Mutating a minibinder against an Rrf2 family regulator

The target was an Rrf2 family transcriptional regulator from Eubacteriales.

Target sequence: MVNLLISREVDYALRILRDLSDQELHVVKELCERELIPHKFAYKIIRKLSAAGLVHATRGVGGGVKLSADLHSYTLYDLLGVMNSQRHISACTGDGYRCEWREKDHRRCNFHLNLLKIERDIHDILKRDSLYELLMNSPDPASE

Starting binder sequence: GFDEILEDFRFAIEVEGAAPYPWAQELYDEFRARLRVLYNQGNEDGIIALFEEYVQKVRERLQ

The predicted pose of the binder on its target:
Amino acid sequence: MVNLLISREVDYALRILRDLSDQELHVVKELCERELIPHKFAYKIIRKLSAAGLVHATRGVGGGVKLSADLHSYTLYDLLGVMNSQRHISACTGDGYRCEWREKDHRRCNFHLNLLKIERDIHDILKRDSLYELLMNSPDPASE
Amino acid sequence: GFDEILEDFRFAIEVEGAAPYPWAQELYDEFRARLRVLYNQGNEDGIIALFEEYVQKVRERLQ
Repeated sequence: MVNLLISREVDYALRILRDLSDQELHVVKELCERELIPHKFAYKIIRKLSAAGLVHATRGVGGGVKLSADLHSYTLYDLLGVMNSQRHISACTGDGYRCEWREKDHRRCNFHLNLLKIERDIHDILKRDSLYELLMNSPDPASE
Repeated sequence: GFDEILEDFRFAIEVEGAAPYPWAQELYDEFRARLRVLYNQGNEDGIIALFEEYVQKVRERLQ
């Protein structure tokens, strides 16, 4: 099983938020066509984003969705939480993991402890920039 | 799971504005039965295609 930090669904969520960044109401059909997202995933993701207050879905012919949050106030770490994505880099850093090796004799596992440190550093990086910066800023700030 | 996918089918009806119509419930019930079969088979591509068909039919009926 491939355990990607940025899953297909998180990628699609980023595409949706990018499409909505002009803060206009967008018809779901047209959004899916522009961003190349199957409807099954689009509606699923819009529902999750709506429940978290990032977008608002409006009823009507063709349906519509609009950004309802300030993208400067959210990070990629936050979006991972909204999408219920795994935020752990290893099974042994995961919530509720029981390591038989450590439990057998109350052993101390140095690489588990180092993995927790690495995970923390990765999480700090994911919290560093806003979704606005992720979606809108150029990563190549030559001479600026 | 199955119930989460089914919620997405319901949500699509609501967003498209079809929720007040009796035909939307009939369409939902038909597609729920078909979803169950595909889900039990683990047929993800089939579920994606089913959802596309579902949304298309909802939109056609709203015209």

All structures and effects described here were computational predictions rather than measurements.

Design 1. The starting binder, the first baseline, received Glu16His + Phe51Ile. Glu16, in its first helix, had hydrogen-bonded to target Tyr43, while Phe51, in its third helix, had rested against target His39, Lys40 and Tyr43. Predicted affinity decreased sharply. The mutant could not be placed reliably on the target, so its contacts were unknown. Disturbing both neighbours of Tyr43 may have been responsible, but their effects could not be separated.

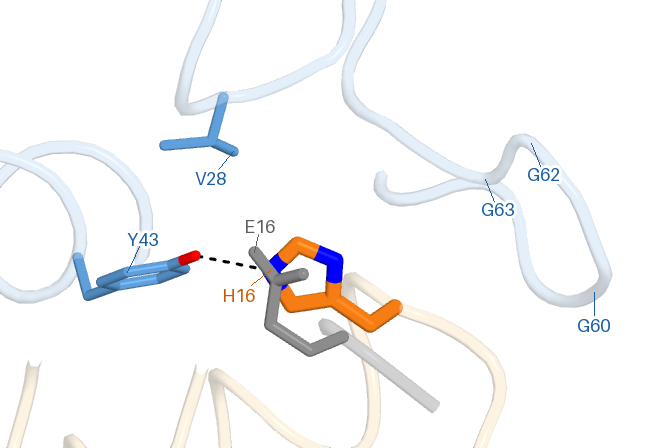
Glu16His near target Val28, Tyr43 and Gly60, with the old side chain in gray, the new one in orange and target residues in blue. Throughout, dashed lines are the polar contacts of just the one model drawn; only those that persist from model to model count as bonds in the text.

Design 2. Val15Glu + Ile48Phe changed two aliphatic binder residues, which had touched target Tyr43 and Phe41, respectively. The pair was predicted to be severely damaging, and no dependable binding arrangement emerged. Burying a carboxylate in place of valine could have been costly, as could fitting a bulky ring into the space of an isoleucine.

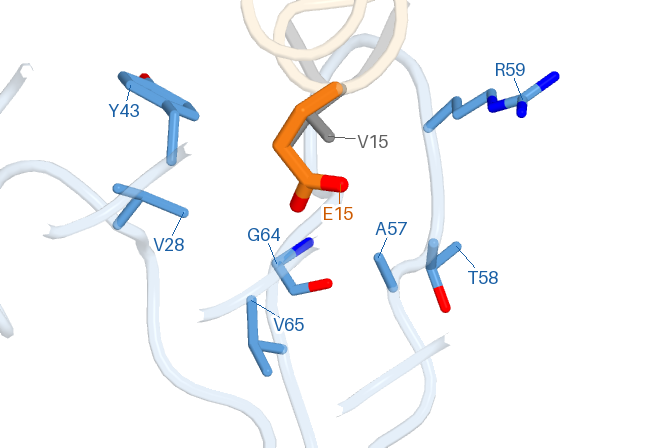
Val15Glu among target Val28, Tyr43, Ala57, Thr58 and Arg59.

Design 3. Phe51Asn alone replaced the binder ring that had lain against target His39, Lys40 and Tyr43. This design ranked lower than the baseline, and its position on the target was uncertain. A small polar amide probably could not replace the broad nonpolar surface that phenylalanine offered to the target's rings and lysine chain.

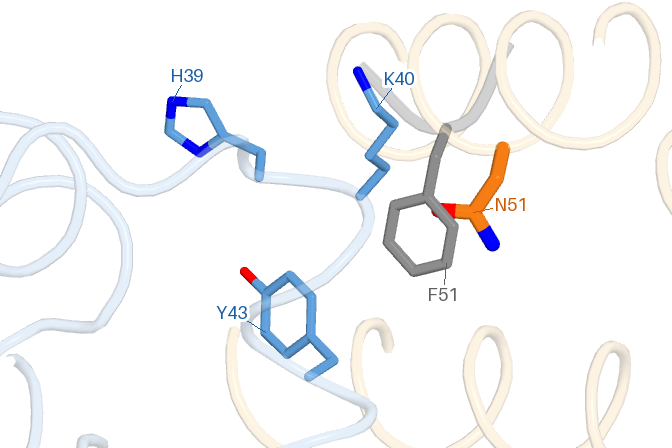
Phe51Asn beside target His39, Lys40 and Tyr43.

Design 4. Glu16Gln removed the charge from a binder side chain that had leaned on and hydrogen-bonded to target Tyr43. Predicted binding was essentially unchanged, and the baseline was retained. Gln16 only grazed target Tyr43 and Gly60, while binder Arg59 lost its contact with target His39 and its hydrogen bonds to His39 and Tyr43. These interactions therefore seemed to contribute little overall, perhaps because water could satisfy the same polar groups.

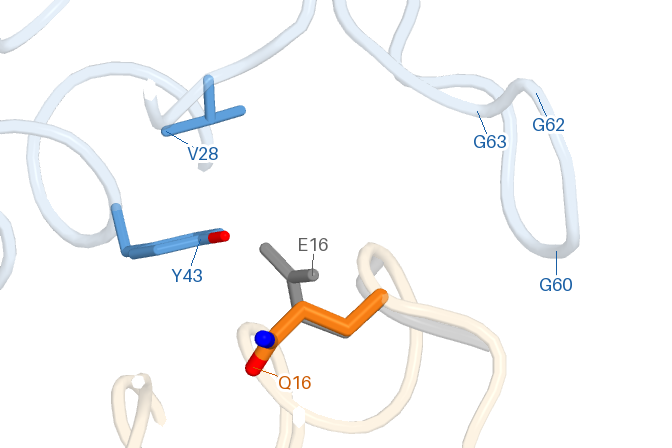
Glu16Gln with target Val28, Tyr43, Gly60, Gly62 and Gly63.

Design 5. In Asp8Trp + Glu16Gln, the same change beside target Tyr43 was joined by one at binder Asp8, which had touched target Lys44 and formed a salt bridge with target Arg47. The modelled interface deteriorated greatly, leaving no trustworthy placement. Because Glu16Gln alone had been tolerated, Asp8Trp was the likelier cause: it put a large uncharged ring where a small acid had complemented a basic patch.

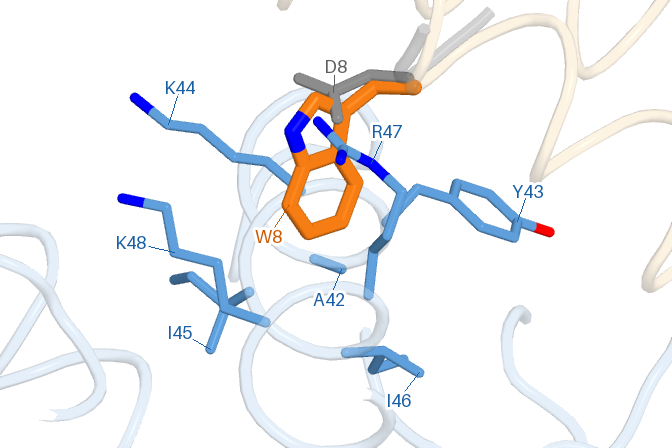
Asp8Trp, overlaid on the baseline pose, with target Tyr43, Lys44, Arg47 and Lys48.

Design 6. Ile47Lys + Arg59Thr altered the binder's third helix. Ile47 had contacted target Lys40, and binder Arg59 had lain along target Lys29 and His39, hydrogen-bonding to His39 and Tyr43. Predicted binding was greatly reduced, and the complex was too uncertain to inspect. A lysine facing target Lys40 could have introduced repulsion, although the shorter side chain at position 59 might also have mattered.

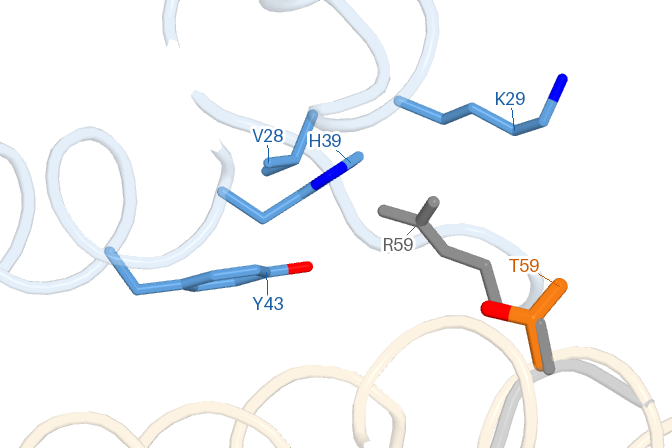
Binder Arg59Thr, overlaid on the baseline pose, near target Lys29, His39 and Tyr43.

Design 7. Glu14Pro + Val55Ile replaced a binder glutamate that had touched target Arg59 and a valine that had touched target His39 and Tyr43. The result ranked far lower, with no well-defined binding mode. Proline lacks a backbone amide hydrogen and may have distorted the first helix, but crowding by the larger Ile55 could not be excluded.

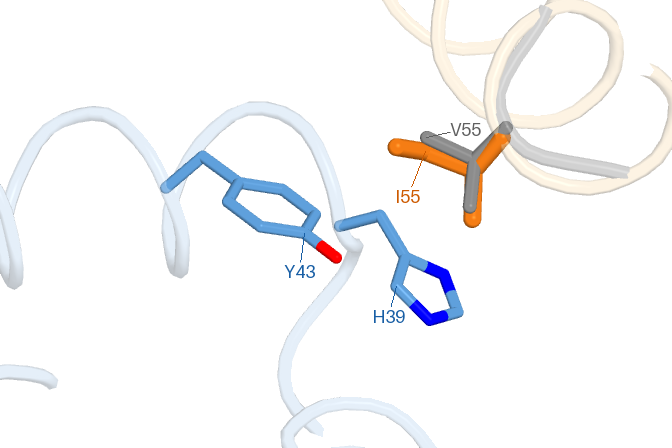
Val55Ile, overlaid on the baseline pose, beside target His39 and Tyr43.

Design 8. Arg59Tyr put an aromatic ring where the binder's arginine had met target Lys29, His39 and Tyr43. It was predicted to be tolerated, without a gain, and was not carried forward. Tyr59 still lay against Lys29 and His39 and hydrogen-bonded to Tyr43, suggesting that it could fill much of arginine's role. Elsewhere, binder Ile48 reached target Lys40, while binder Val15 lost contact with Tyr43 and binder Glu44 lost its salt bridge to target Arg8.

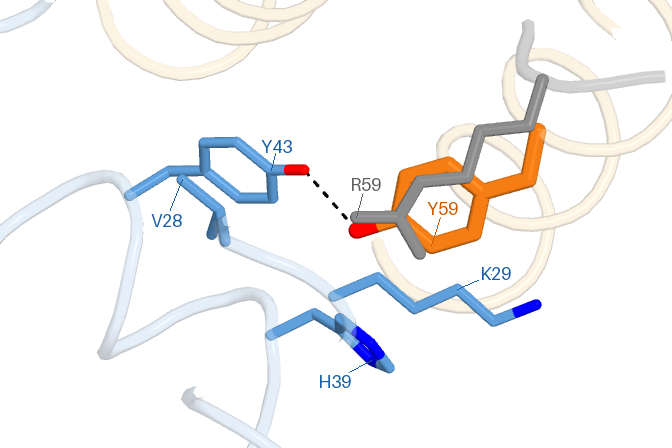
Binder Arg59Tyr with target Val28, Lys29, His39 and Tyr43.

Design 9. Glu4Gln + Asp8Lys changed two acids in the binder's first helix. Glu4 had made a backbone hydrogen bond with target Arg47, and Asp8 had paired with that arginine's charge while touching target Lys44. Predicted affinity decreased steeply, and no reliable contacts could be assigned. Neutralizing one charge and reversing another probably made the helix a poor match for this positively charged surface.

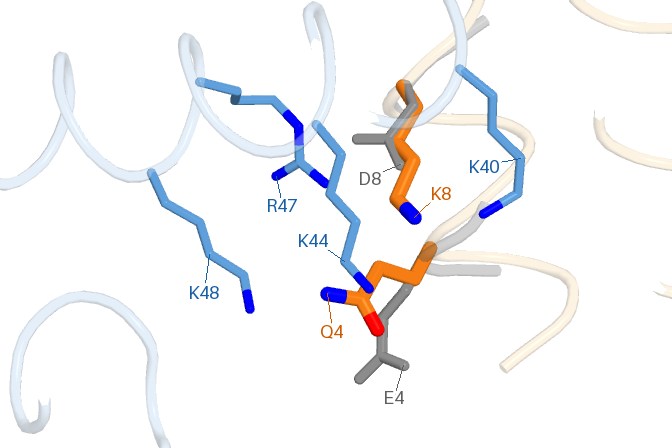
Glu4Gln + Asp8Lys, overlaid on the baseline pose, with target Lys40, Lys44, Arg47 and Lys48.

Design 10. Val15Ile added one carbon to a binder side chain that had contacted only target Tyr43. The modelled interface improved, and this design became the baseline. Ile15 kept Tyr43 and also reached target Ala57 and Arg59, while binder Glu14 gained a backbone-to-backbone hydrogen bond with target Gly60. The larger nonpolar group apparently filled space between the target's helix and the nearby strand and loop, which may have helped the backbones meet.

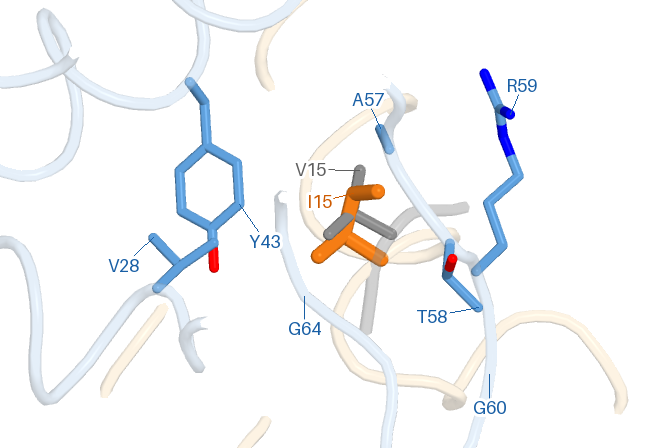
Val15Ile among target Tyr43, Ala57, Arg59 and Gly60.

Design 11. On the Ile15 baseline, Arg59Glu reversed the charge of a binder residue that had touched target Lys29 and hydrogen-bonded to target His39. The mutation was predicted to be highly damaging. Glu59 formed a salt bridge with Lys29 but no longer met His39, and binder Glu7 regained a salt bridge with target Arg47 seen in the starting complex. These contacts did not explain the large drop, since design 4 had lost the same His39 interactions without a penalty.

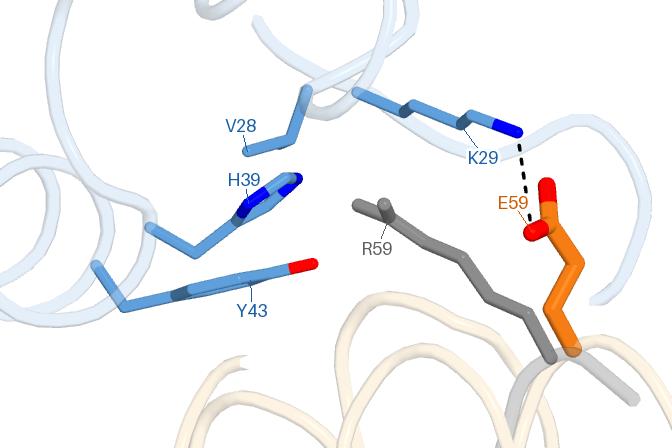
Binder Arg59Glu near target Val28, Lys29, His39 and Tyr43.

Design 12. The next mutations were Ile15Met + Gln25Glu. Binder Ile15 had sat against target Tyr43, Ala57 and Arg59, whereas Gln25, in the second helix, had no persistent target partner. Predicted affinity increased, and both mutations entered the baseline. Met15 preserved those contacts and extended to target Thr58 and Gly64, and binder Glu7 again paired with target Arg47. Glu25 remained without a partner. The reach of the flexible methionine was thus the more plausible explanation, although neither mutation was tested alone.

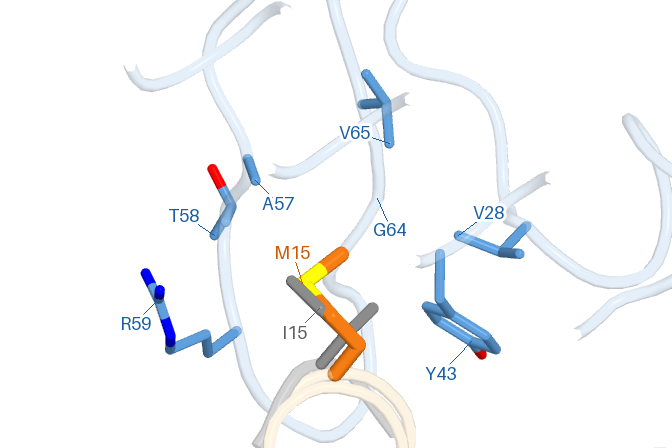
Ile15Met among target Tyr43, Ala57, Thr58, Arg59 and Gly64.

Design 13. Glu14Ser shortened a binder residue that had lain against target Arg59, formed a salt bridge with it and shared a backbone hydrogen bond with target Gly60. Predicted binding was about the same, so Glu14 stayed. Ser14 kept the backbone bond and the contact with target Arg59, exchanging the salt bridge for a hydrogen bond. A negative charge therefore appeared dispensable here.

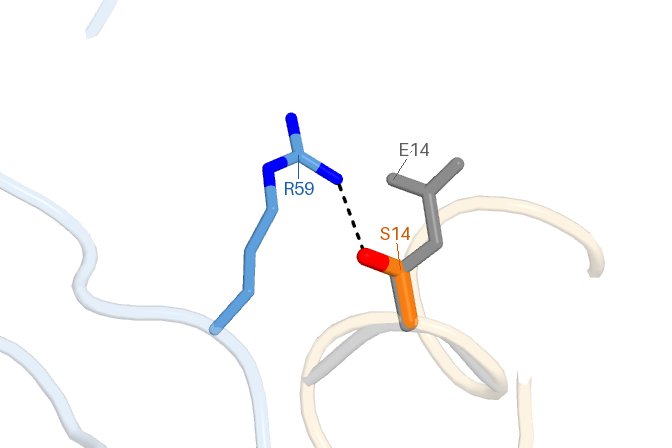
Glu14Ser beside target Arg59.

Design 14. Arg59Glu was now applied to the baseline carrying Met15 and Glu25, in which binder Arg59 had still touched target Lys29 and hydrogen-bonded to target His39. Predicted affinity hardly changed, and the mutation was not kept. Glu59 again formed a salt bridge with Lys29, and binder Glu4 gained contact with target Lys44. The contrast with design 11 showed that a mutation's predicted effect could depend on the surrounding sequence. Fuller packing around Met15 may have made the interface more forgiving.

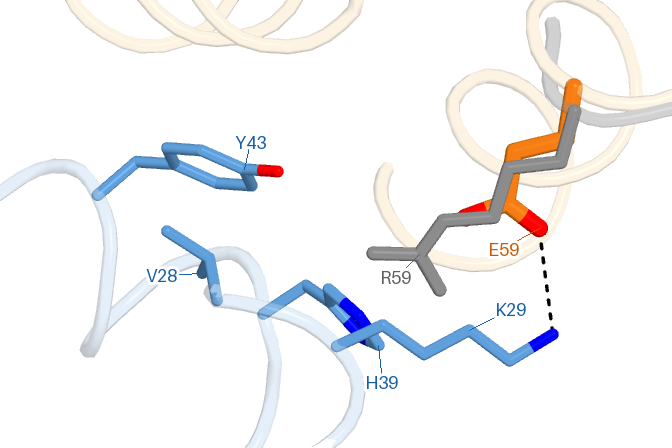
Binder Arg59Glu with target Val28, Lys29, His39 and Tyr43.

Design 15. Ile47Val + Arg59Lys made two conservative changes to the binder. Ile47 had rested on target Lys40, and binder Arg59 had engaged target Lys29 and His39. The modelled interface deteriorated markedly. Val47 still touched Lys40, while Lys59 touched only Lys29. Reduced nonpolar surface and the closeness of two lysines might have contributed, but the contacts offered no clear reason for so large a decline.

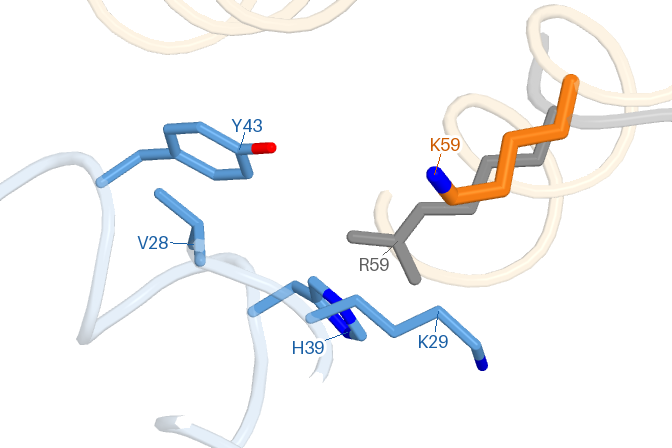
Binder Arg59Lys near target Val28, Lys29, His39 and Tyr43.

Design 16. Ala12Trp + Glu14Thr returned to the binder's first helix, where Ala12 had touched target Tyr43 and Glu14 had engaged target Arg59 and Gly60. This design ranked far below the baseline and had no credible placement on the target. Since serine had been tolerated at position 14, crowding of Tyr43 by tryptophan seemed the likelier cause. However, threonine's branched side chain is relatively unfavorable in helices and could have added to the cost.

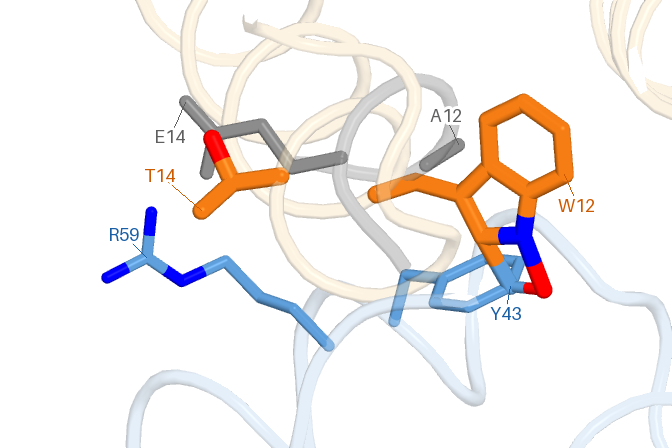
Ala12Trp + Glu14Thr with target Tyr43 and Arg59.

Design 17. Glu16Gln + Val58Ile changed binder Glu16, which had hydrogen-bonded to target Tyr43, and binder Val58, a third-helix residue with no lasting target contact. Predicted binding was improved, and both mutations were kept. Gln16 merely brushed target Tyr43, Gly60 and Val61, Ile58 found no regular target partner, and binder Arg59 lost its interactions with target His39. The contacts did not account for the gain. Ile58 might have stabilized the binder itself, but Glu16Gln had been tested alone only in the starting sequence, so neither mutation could be credited.

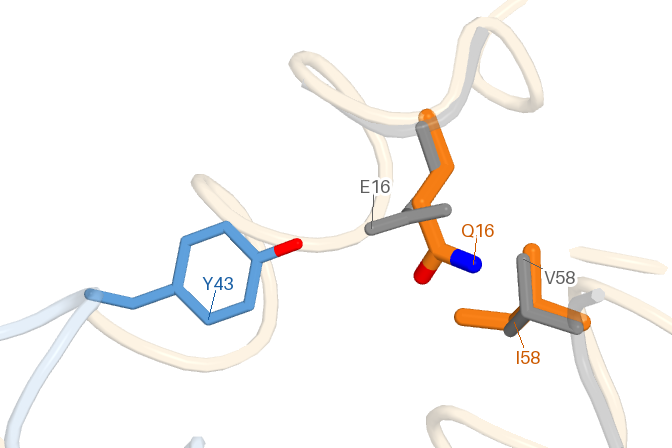
Glu16Gln + Val58Ile with target Tyr43.

Design 17 was the best overall and ranked far higher than the starting binder, with a confidently predicted interface. Its net changes were Val15Met + Glu16Gln + Gln25Glu + Val58Ile.

Final binder sequence: GFDEILEDFRFAIEMQGAAPYPWAEELYDEFRARLRVLYNQGNEDGIIALFEEYVQKIRERLQ

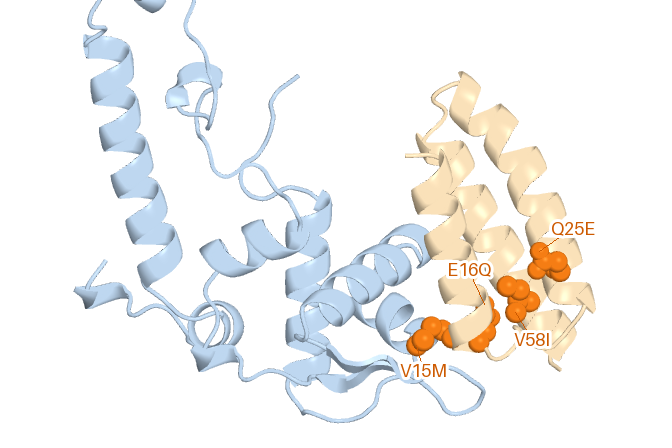
The whole final complex, with the target in pale blue, the binder in pale orange and side chains that differ from the start as orange spheres.

Overall, the predictions favored a nonpolar core around target Tyr43, supplied by binder Phe11, Ala12, Met15 and Phe51. Position 15 offered the clearest opportunity, favoring a hydrophobic side chain larger than valine that reached the target's strand and loop around Ala57 and Arg59. Position 51 appeared to need a large ring, and position 12 probably a small side chain. Binder Ile47, Ile48 and Val55 extended this packing across target Pro38 to Phe41.

Around the core, the favored design placed binder Glu4, Glu7 and Asp8 opposite target Lys44 and Arg47, binder Glu44 opposite target Arg8, and binder Glu52 within hydrogen-bonding reach of target His39. Binder position 14 accepted glutamate or serine, both preserving the backbone bond to target Gly60. Position 16 needed no charge, while tolerance at position 59 depended on the rest of the sequence. The predictions argued against a small polar residue at binder position 51. Less certainly, because these came in pairs, they also disfavored positive charge at 8 or 47, an acid at 15, tryptophan at 8 or 12, and proline at 14.